# Nanobody replacements against Crossiella UbiE

The target is the ubiquinone/menaquinone biosynthesis C-methylase UbiE from Crossiella.

Target sequence: MSSPTRQRLDSWLLGLDVKRYYSEMADRIAGLPDGPILEIPAGNGPLFKQAAGYRDRGPWIFADLSWHLLKQLAAKVEAVGAKRHLIIRADACALPIVDGTMAGAVSMFGIHCFHDKSAVFGELRRVVSEEGQIAVSTLTTDGHKLSQYYHQMSQKDGTFAPDNSWAEISTAARGQGLELHGTTGLGSARVFTARPKIHS

Starting nanobody, numbered sequentially along the chain: QVQLVESGGGLVQAGDSLRLSCAASGRIPSSYILGWFRQAPGKERERVASIFWSSDITDYADSVKGRFTISRDNAKRTLYLQMNTLKPEDTAVYYCAAMRLFFEDYWGQGTQVTVSS

Predicted complex (target, then binder):
């Protein structure tokens, strides 16, 4: 969790109440079905110290392409005494996870970094069970002027992928057999639950 | 990956001016926000001013508005803080920082500014 000074900067840039964002994600994580949960990209685990739901759930698979961020995550997981977990370096477009074996998945502020959003949503749909749920948050280009500028500069840096409007992201998810539920707009962010389509 | 070194601190009298510099080594991506922070003894570190690396968008703490000016020279990879009309309450260690959402911040080691009455 960022410091109070850092939280003000994040709120200013994202146009959202950062505490509200973490609460919305924590609620969706707490609502995932019992069983194994995947987080991708796991990054450095920004909510992990303050999300009791992480501590009380499991087993976890935490996945990211960045070994540097995963090392930071590992330290946080140890500090809070999380339930059984596995930390892997993996490509979200080709997860080393068997079909239908995850009870749920979490993607926090990651979708906007993937060029092939359809492939990522396809993998998330593939690995969760038919009764599974996916808790998602993403930055979009649908925020205020300052957040759009920051988004554009992050795309120029290569850290954000193109095609990050809410329409583009939601279309990619639905195109992979997911239904979106409980979508909440928080400034430039969108938070939602995705579920496999019934009768797929 | 970004190293930051502050300079320009010192002991001055109330009402004086000082200019702090922060030299950055390494590449600074366009999404970075650079800033000056300060920490007085026994207090938490607070933001003084910030500026986007790739534009003139700035933000200032209320306590320094009108007295301090943040600026940058991209060619020299240098961040500046012009501090005018200094007050004893400005006494602190001043830190340069490079920040980006969802990534670790980079910090300098700090430079002491002491303003005597």
């Amino acid at each position: 969790m960022s410091s109070p000074t850092r939280q003000r900067l994040d709120s200013w840039l994202l146009g959202l109440d950062v505490k509200r964002y973490y609460s919305e994600m924590a609620d969706r994580i707490a609502g995932l079905p019992d069983g194994p949960i995947l987080e991708i990209p796991a990054g450095n685990g920004p909510l992990f110290k303050q999300a009791a739901g992480y501590r009380d759930r499991g087993p976890w698979i935490f996945a990211d392409l960045s070994w540097h961020l995963l090392k930071q995550l590992a330290a946080k997981v140890e500090a809070v005494g999380a339930k059984r977990h596995l930390i892997i370096r993996a490509d979200a477009c080709a997860l080393p996870i068997v079909d239908g074996t995850m009870a749920g998945a979490v993607s926090m502020f990651g979708i906007h970094c993937f060029h092939d959003k359809s492939a990522v949503f396809g993998e998330l749909r593939r690995v969760v069970s038919e009764e599974g749920q996916i808790a998602v948050s993403t930055l979009t280009t649908d925020g205020h002027k300052l957040s759009q500028y920051y988004h554009q500069m992050s795309q120029k840096d290569g850290t954000f992928a193109p095609d990050n409007s809410w329409a583009e992201i939601s279309t990619a998810a639905r195109g992979q057999g997911l239904e979106l539920h409980g979508t909440t707009g928080l400034g430039s962010a969108r938070v939602f639950t995705a579920r496999p389509k019934i009768h797929s | 990956q970004v190293q930051l070194v502050e300079s320009g601190g010192g002991l001055v009298q109330a009402g004086d001016s000082l200019r702090l510099s922060c030299a950055a080594s390494g590449r600074i991506p366009s999404s970075y926000i650079l800033g000056w922070f300060r920490q007085a003894p026994g207090k938490e570190r607070e933001r003084v001013a910030s500026i986007f690396w790739s534009s003139d968008i700035t933000d200032y703490a209320d306590s320094v508005k009108g007295r301090f000016t943040i600026s940058r020279d991209n060619a020299k990879r240098t961040l500046y803080l012009q501090m005018n009309t200094l007050k004893p309450e400005d006494t602190a260690v001043y830190y340069c920082a490079a920040m980006r959402l969802f990534f670790e911040d980079y910090w300098g080691q700090g430079t002491q500014v002491t303003v005597s009455s």

Everything said here about structures and binding comes from computational prediction rather than measurement.

## Round 1: S30E+S55D

The model suggests that S30E+S55D leaves affinity about where it was, so the starting design remains the baseline. In CDR1, the binder's S30 hydrogen bonds to target D157 and the backbone of M153. Glutamate trades those bonds for packing against M153, K156 and D157, while putting its negative charge near that aspartate. The gains and costs may cancel. In CDR2, D55 rests against target Y149 just as serine does.

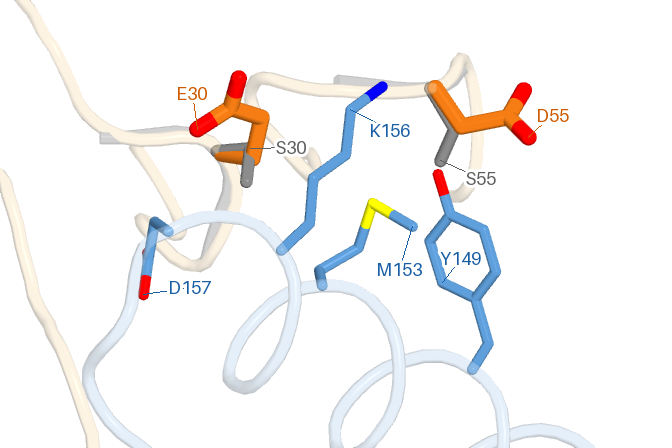
S30E+S55D beside target Y149, M153, K156 and D157, with old side chains in gray, new ones in orange and target residues in blue. These views use one predicted model apiece and draw its polar contacts as dashes; the text follows the consensus of the predictions, so the two can differ.

## Round 2: S31T+I57G

As a result of S31T+I57G, predicted affinity falls sharply, and the pair is dropped. The baseline's S31 sits against target M153 and S154 and hydrogen bonds to D157, while I57 in CDR2 covers L146 and Y149. The variant has no reliable binding pose, so its contacts are unknown. Threonine's extra methyl could crowd a tight site, and glycine removes a hydrophobic side chain altogether. Either might be responsible.

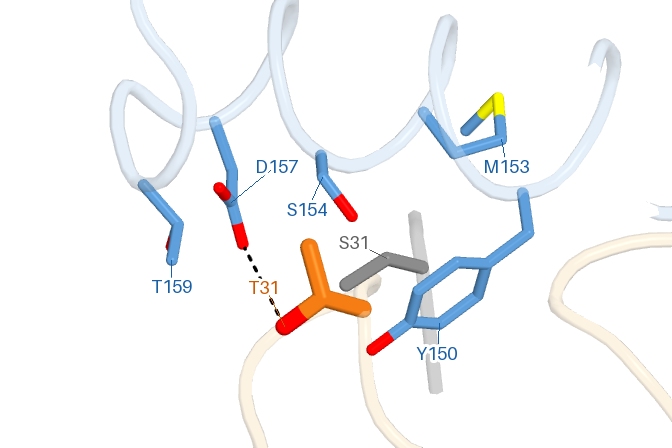
S31T with target Y150, M153, S154, D157 and T159.

## Round 3: S30F+M99E

Predicted binding under S30F+M99E is improved, and this becomes the baseline. F30 gives up serine's side-chain hydrogen bonds but keeps the backbone bond to target D157 and lies across M153, K156 and D157. A ring plausibly suits the methionine and the lysine's hydrocarbon stem, without the repulsion glutamate brings. In CDR3, E99 touches target L9 as methionine did, and binder R47 and L101 now reach L9 too. The two replacements share the credit.

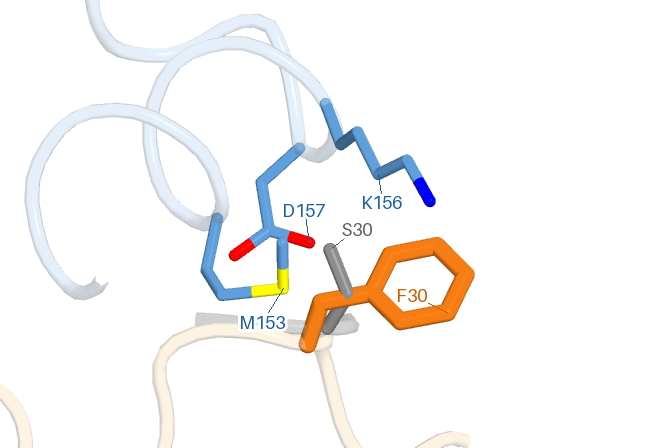
S30F with target M153, K156 and D157.

## Round 4: F30V+I57R

If F30V+I57R is made, the binder is expected to bind far worse, so the baseline stands. No dependable pose emerges. Valine probably cannot span target M153, K156 and D157 as F30 does. Arginine, meanwhile, puts a charge where I57 meets the largely nonpolar W12, L146 and Y149 of the target.

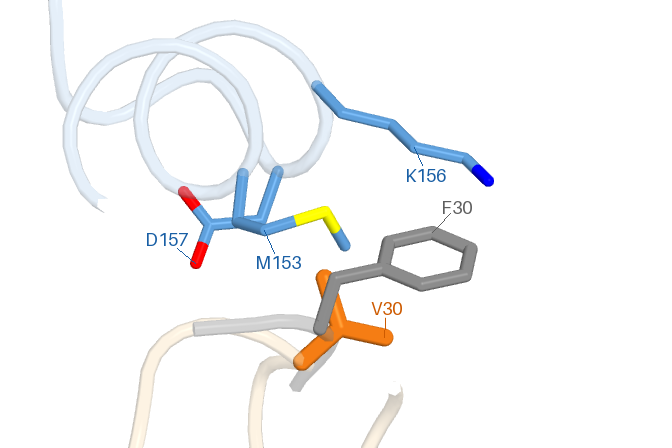
F30V with target M153, K156 and D157.

## Round 5: P29L+F30K+D105Q

The model suggests that P29L+F30K+D105Q leaves affinity much lower, and none of it is kept. Binder L29 makes fuller contact with target D157 than proline does. K30 retains the M153 and K156 contacts and the backbone bond, but no longer packs against D157, and it brings a positive charge to a target lysine. In CDR3, Q105 loses aspartate's salt bridge to target R6 and finds no steady partner. Losing the ring and that charge pair seems the likeliest cost.

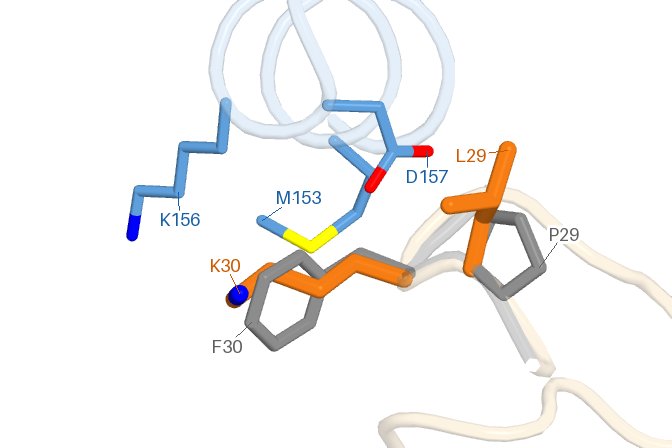
F30K and P29L with target M153, K156 and D157.

## Round 6: F30S+S55P

With F30S+S55P, computed affinity decreases steeply, leaving the baseline unchanged. The binder's S30 only grazes target M153 and D157, and P55 loses hold of Y149. Nearby, binder F52 comes away from target Y149 and Y150, and S50 from W12. Proline may be distorting CDR2, and new hydrogen bonds from binder R100 to target S154 and T159 evidently do not compensate.

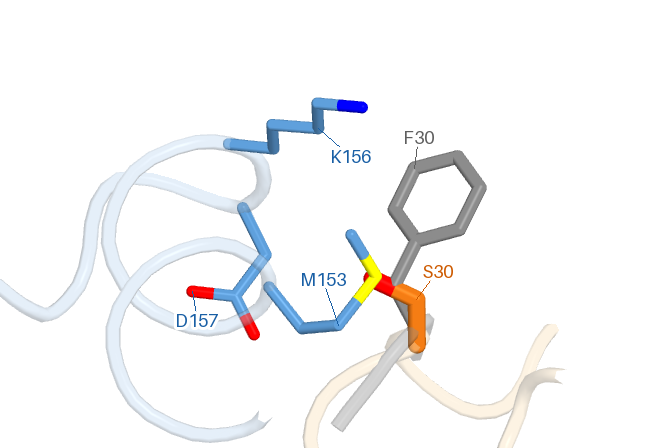
F30S with target M153, K156 and D157.

## Round 7: S50V+S54L+F102L

Modelled binding under S50V+S54L+F102L is severely impaired, and the set is discarded. In the baseline's CDR2, S50 touches target W12, and S54 hydrogen bonds to Y149 beside M153. F102 in CDR3 sits among target L14, F109 and L139. The variant cannot be placed with confidence. Leucine at 54 has no hydroxyl to offer, and leucine at 102 may underfill a hydrophobic site, but the effects cannot be separated.

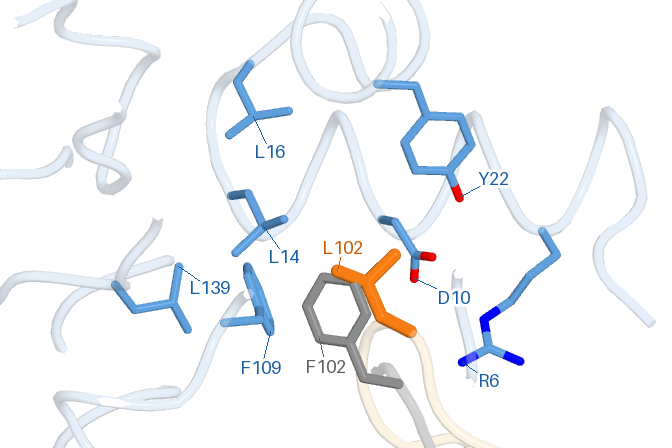
F102L with target R6, D10, L14, L16, Y22, F109 and L139.

## Round 8: R100K

If R100K is made, the binder is predicted to bind better, so it joins the baseline. At this point, R100 in CDR3 offers only a backbone hydrogen bond to target R6. Lysine instead hydrogen bonds to target Y150 and S154 and nestles against T159 and F160. Its compact amine probably fits there better than a broad guanidinium group.

Binder S31 also gains a hydrogen bond to target T159, while L101 loses its backbone bond to Y150 and F102 its contact with L14. As a lone replacement, this one can take the credit.

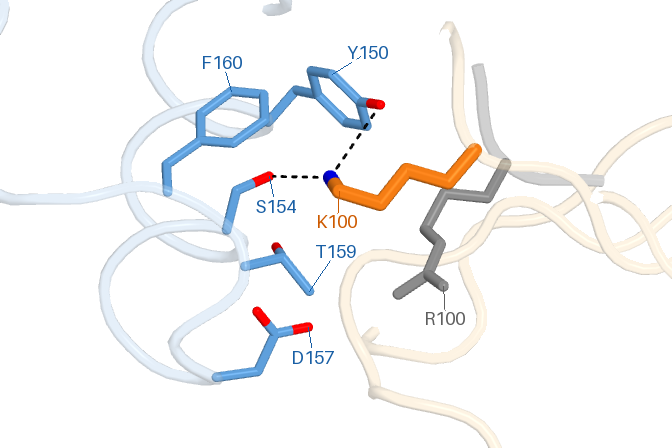
R100K with target Y150, S154, D157, T159 and F160.

## Round 9: S50M+S54Y+F103V

The model suggests that S50M+S54Y+F103V lowers affinity, so the baseline stays. The binder's M50 reaches target L9 as well as W12. However, Y54 merely brushes Y149, giving up serine's hydrogen bond there and its M153 contact. In CDR3, valine abandons the target C113, T159 and F160 surface that F103 covers, and only skims R6. Those losses probably outweigh the extra reach at 50.

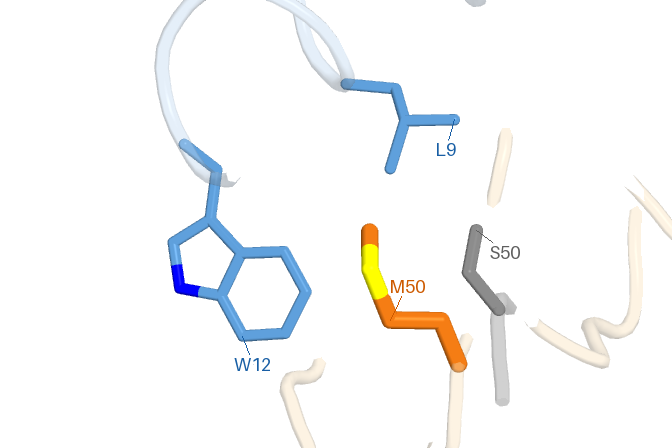
S50M with target L9 and W12.

## Round 10: S50K

As a result of S50K, predicted affinity decreases, and serine is retained. Lysine, like methionine, adds target L9 to the existing W12 contact. Further along the binder, though, D59 loses its salt bridge to target R8, and Y60 its backbone bond to the same residue. The Y60 bond also disappears in the M50 variant, so a long side chain here may displace this stretch of the target. Touching more residues does not guarantee a better fit.

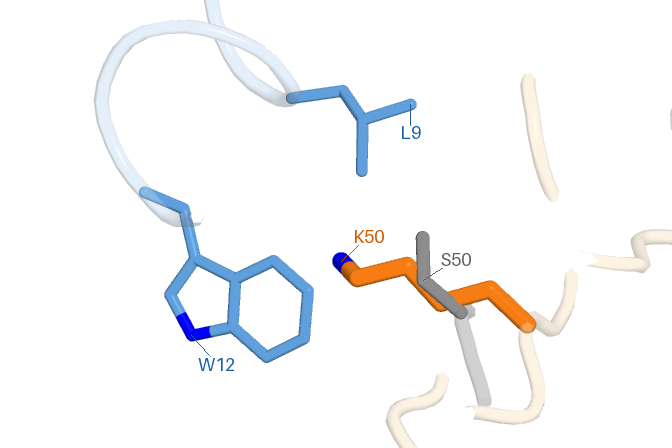
S50K with target L9 and W12.

## Round 11: I28L+P29L+S55I

Binding under I28L+P29L+S55I is predicted to improve, and all three enter the baseline. Binder L28 settles against target D157, where isoleucine had no steady contact, while L29 touches it only lightly. I55 turns serine's glancing contact with target Y149 into proper packing, a natural match of aliphatic side chain and aromatic ring.

The pose also shifts. Binder R27 gains a hydrogen bond to the backbone of target D157, Y32 reaches T159, and I33 leaves L13 and meets D10. The benefit could come from this rearrangement as much as from any one side chain.

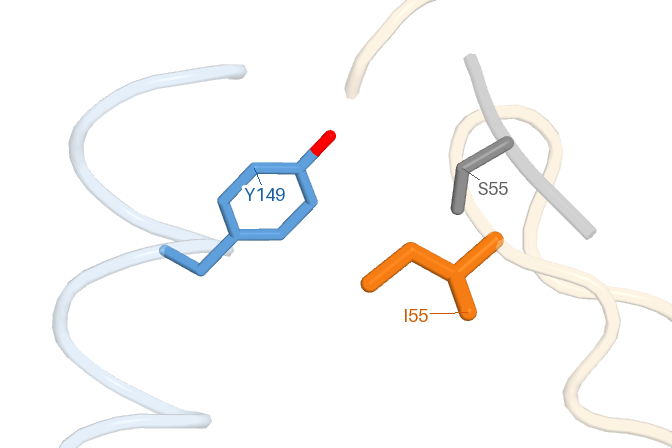
S55I with target Y149.

## Round 12: S31N+I33D

If S31N+I33D is made, modelled binding is far worse, and the baseline is kept. The variant yields no trustworthy pose. The binder's S31 now hydrogen bonds to both S154 and D157 of the target, an arrangement the larger asparagine may not reproduce. I33 lies against target L9 and D10, so aspartate would remove a nonpolar contact and could repel D10.

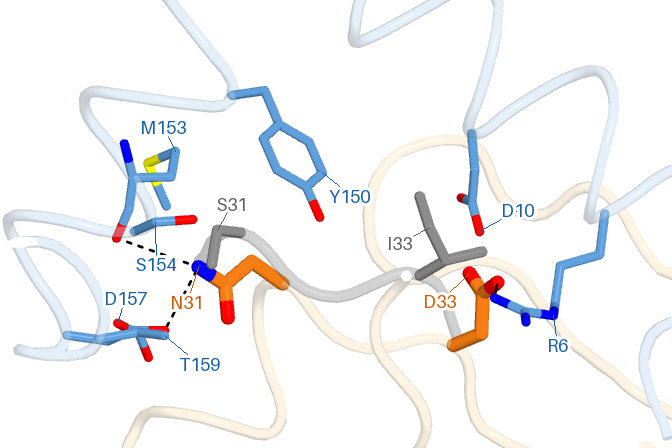
S31N+I33D with target R6, D10, Y150, M153, S154, D157 and T159.

## Round 13: Y32V+I51R+F103L

The model puts affinity much lower with Y32V+I51R+F103L, which is not carried forward. Binder V32 loses tyrosine's contact with target T159, and L103 leaves T159 and F160 for faint contacts with N44 and L69. Position 51 is marginal either way, grazing target L9 before and L13 after. The pose moves, and binder L28 and S54 lose their packing. Removing both rings from the T159 region plausibly loosens the complex, though R51 could also disturb the nanobody itself.

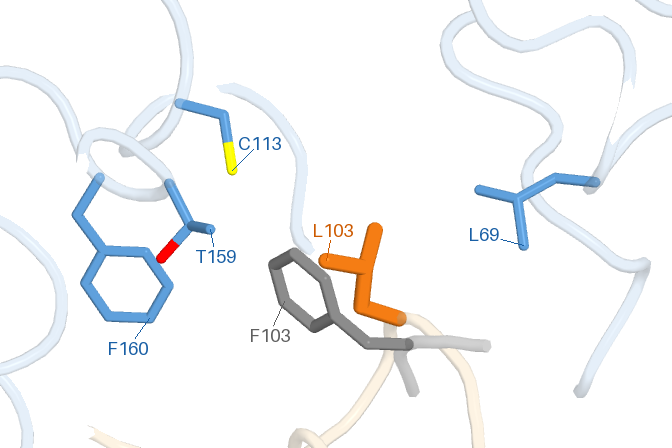
F103L with target L69, C113, T159 and F160.

## Round 14: I55L

With I55L, predicted affinity holds, and the baseline keeps isoleucine. Both binder side chains lean on target Y149. They have the same size and similar hydrophobicity, so this contact appears indifferent to where the chain branches.

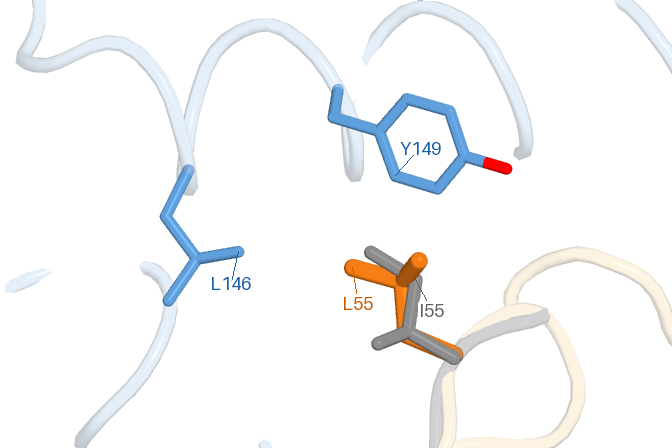
I55L with target L146 and Y149.

## Round 15: F52L

Computed binding under F52L is badly impaired, so phenylalanine stays. In CDR2, the binder's F52 bridges target L13, Y149 and Y150, whereas leucine keeps only L13. Binder I57 also trades target L146 for W12, and the contacts of L28 with D157 and L101 with R8 vanish. With nothing else replaced, this is good evidence that hydrophobicity alone is insufficient. The site seems to need a ring that reaches both tyrosines.

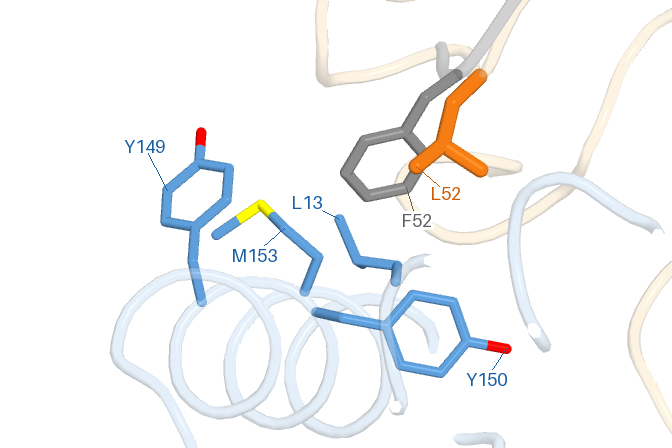
F52L with target L13, Y149, Y150 and M153.

## Round 16: F30S+K100R

If F30S+K100R restores these two starting residues, the binder is expected to bind far worse, and the baseline stands. Binder S30 keeps target M153 and the backbone bond to D157, but loses the ring's packing against K156 and D157. R100 hydrogen bonds to target S154 and T159, yet misses lysine's Y150 bond and F160 contact. Binder S31 also slips off M153 and S154. This agrees with rounds 3 and 8, although the loss cannot be divided between the two positions.

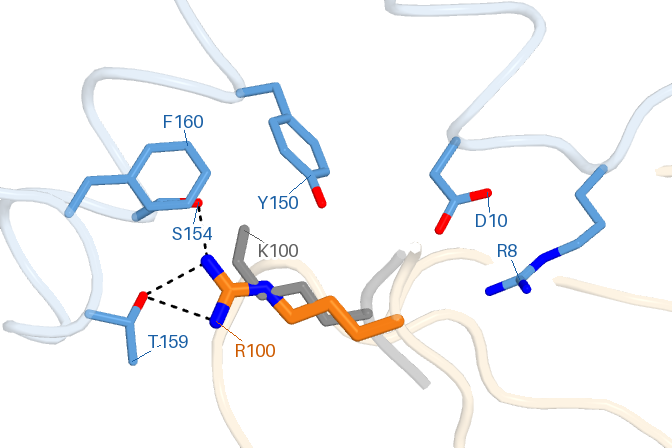
K100R with target R8, D10, Y150, S154, T159 and F160.

## Round 17: S31F+F52L

The model suggests that S31F+F52L leaves affinity far lower, and the pair is set aside without a credible pose. Phenylalanine at 31 cannot make serine's side-chain hydrogen bonds around target S154 and D157, and may be too bulky there. However, F52L is already costly alone, where it gives up target Y149 and Y150, so this result says little about S31F itself.

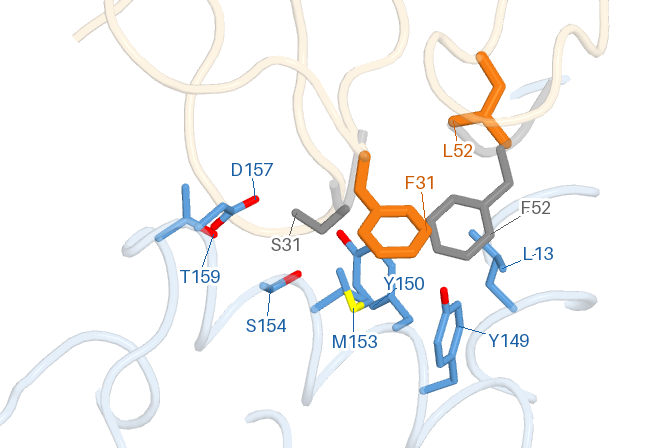
S31F+F52L with target L13, Y149, Y150, M153, S154, D157 and T159.

## Round 18: I33V+L101R

As a result of I33V+L101R, predicted affinity decreases, and neither is kept. The shorter V33 retains target L9 but loses D10. In CDR3, R101 forms a salt bridge with D10 and still meets V18, but gives up leucine's contacts with R8 and S11 and its backbone bond to D10. Binder Y60 also loses its backbone bond to target R6. The new charge pair apparently does not repay those losses.

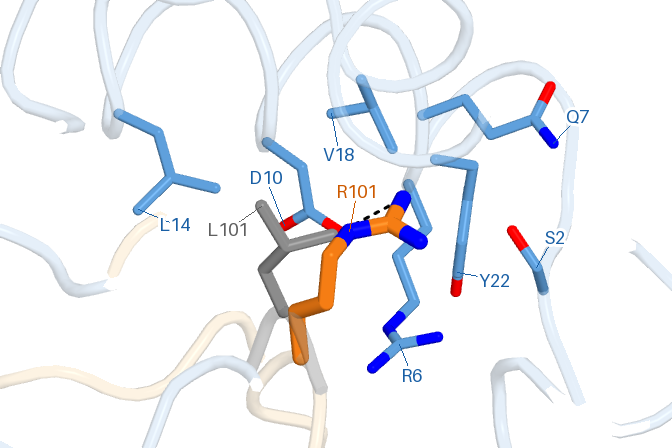
L101R with target S2, R6, Q7, D10, L14, V18 and Y22.

## The resulting design

The best design is the round 11 baseline, carrying I28L+P29L+S30F+S55I+M99E+R100K. It is predicted to bind far better than the start, with a confidently modelled interface.

Final sequence: QVQLVESGGGLVQAGDSLRLSCAASGRLLFSYILGWFRQAPGKERERVASIFWSIDITDYADSVKGRFTISRDNAKRTLYLQMNTLKPEDTAVYYCAAEKLFFEDYWGQGTQVTVSS

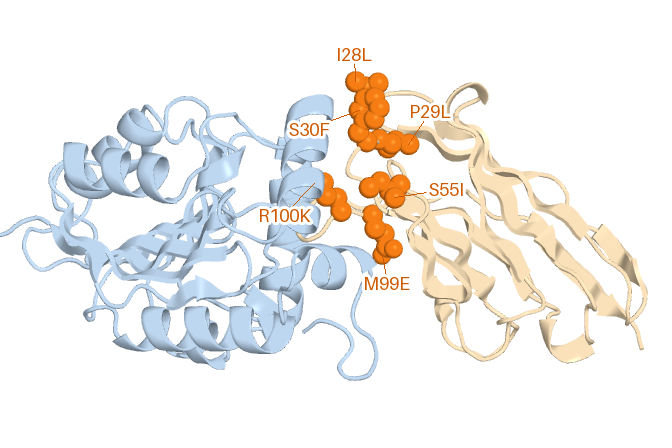
The whole final complex, with the target in pale blue, the binder in pale orange and side chains that differ from the start as orange spheres.

## What this target wants

The predictions favor a binder that covers the target's Y149 to F160 stretch while also holding its N-terminal segment. The clearest preferences, each tested alone, are phenylalanine at binder 52 against target L13, Y149 and Y150, lysine at 100 bonding to Y150 and S154, and serine over lysine at 50. At 55, isoleucine and leucine serve about equally against target Y149.

Evidence from combined replacements is less direct. It favors a ring at binder 30 over target M153 and K156, a small hydroxyl at 31 beside S154 and D157, and rings at 32 and 103 near T159. It also supports keeping serine at 54, aliphatic side chains at 33, 57 and 101, and F102, which ends up among target Y21, Y22, P46, M108 and F109. In the final model, the acidic binder residues D59 and E99 pair with target R6 and R8, respectively.

The predictions argue against shrinking those rings, lengthening position 50, enlarging 31, putting proline at 55, or swapping the aliphatic contacts for charges, even where a salt bridge can form.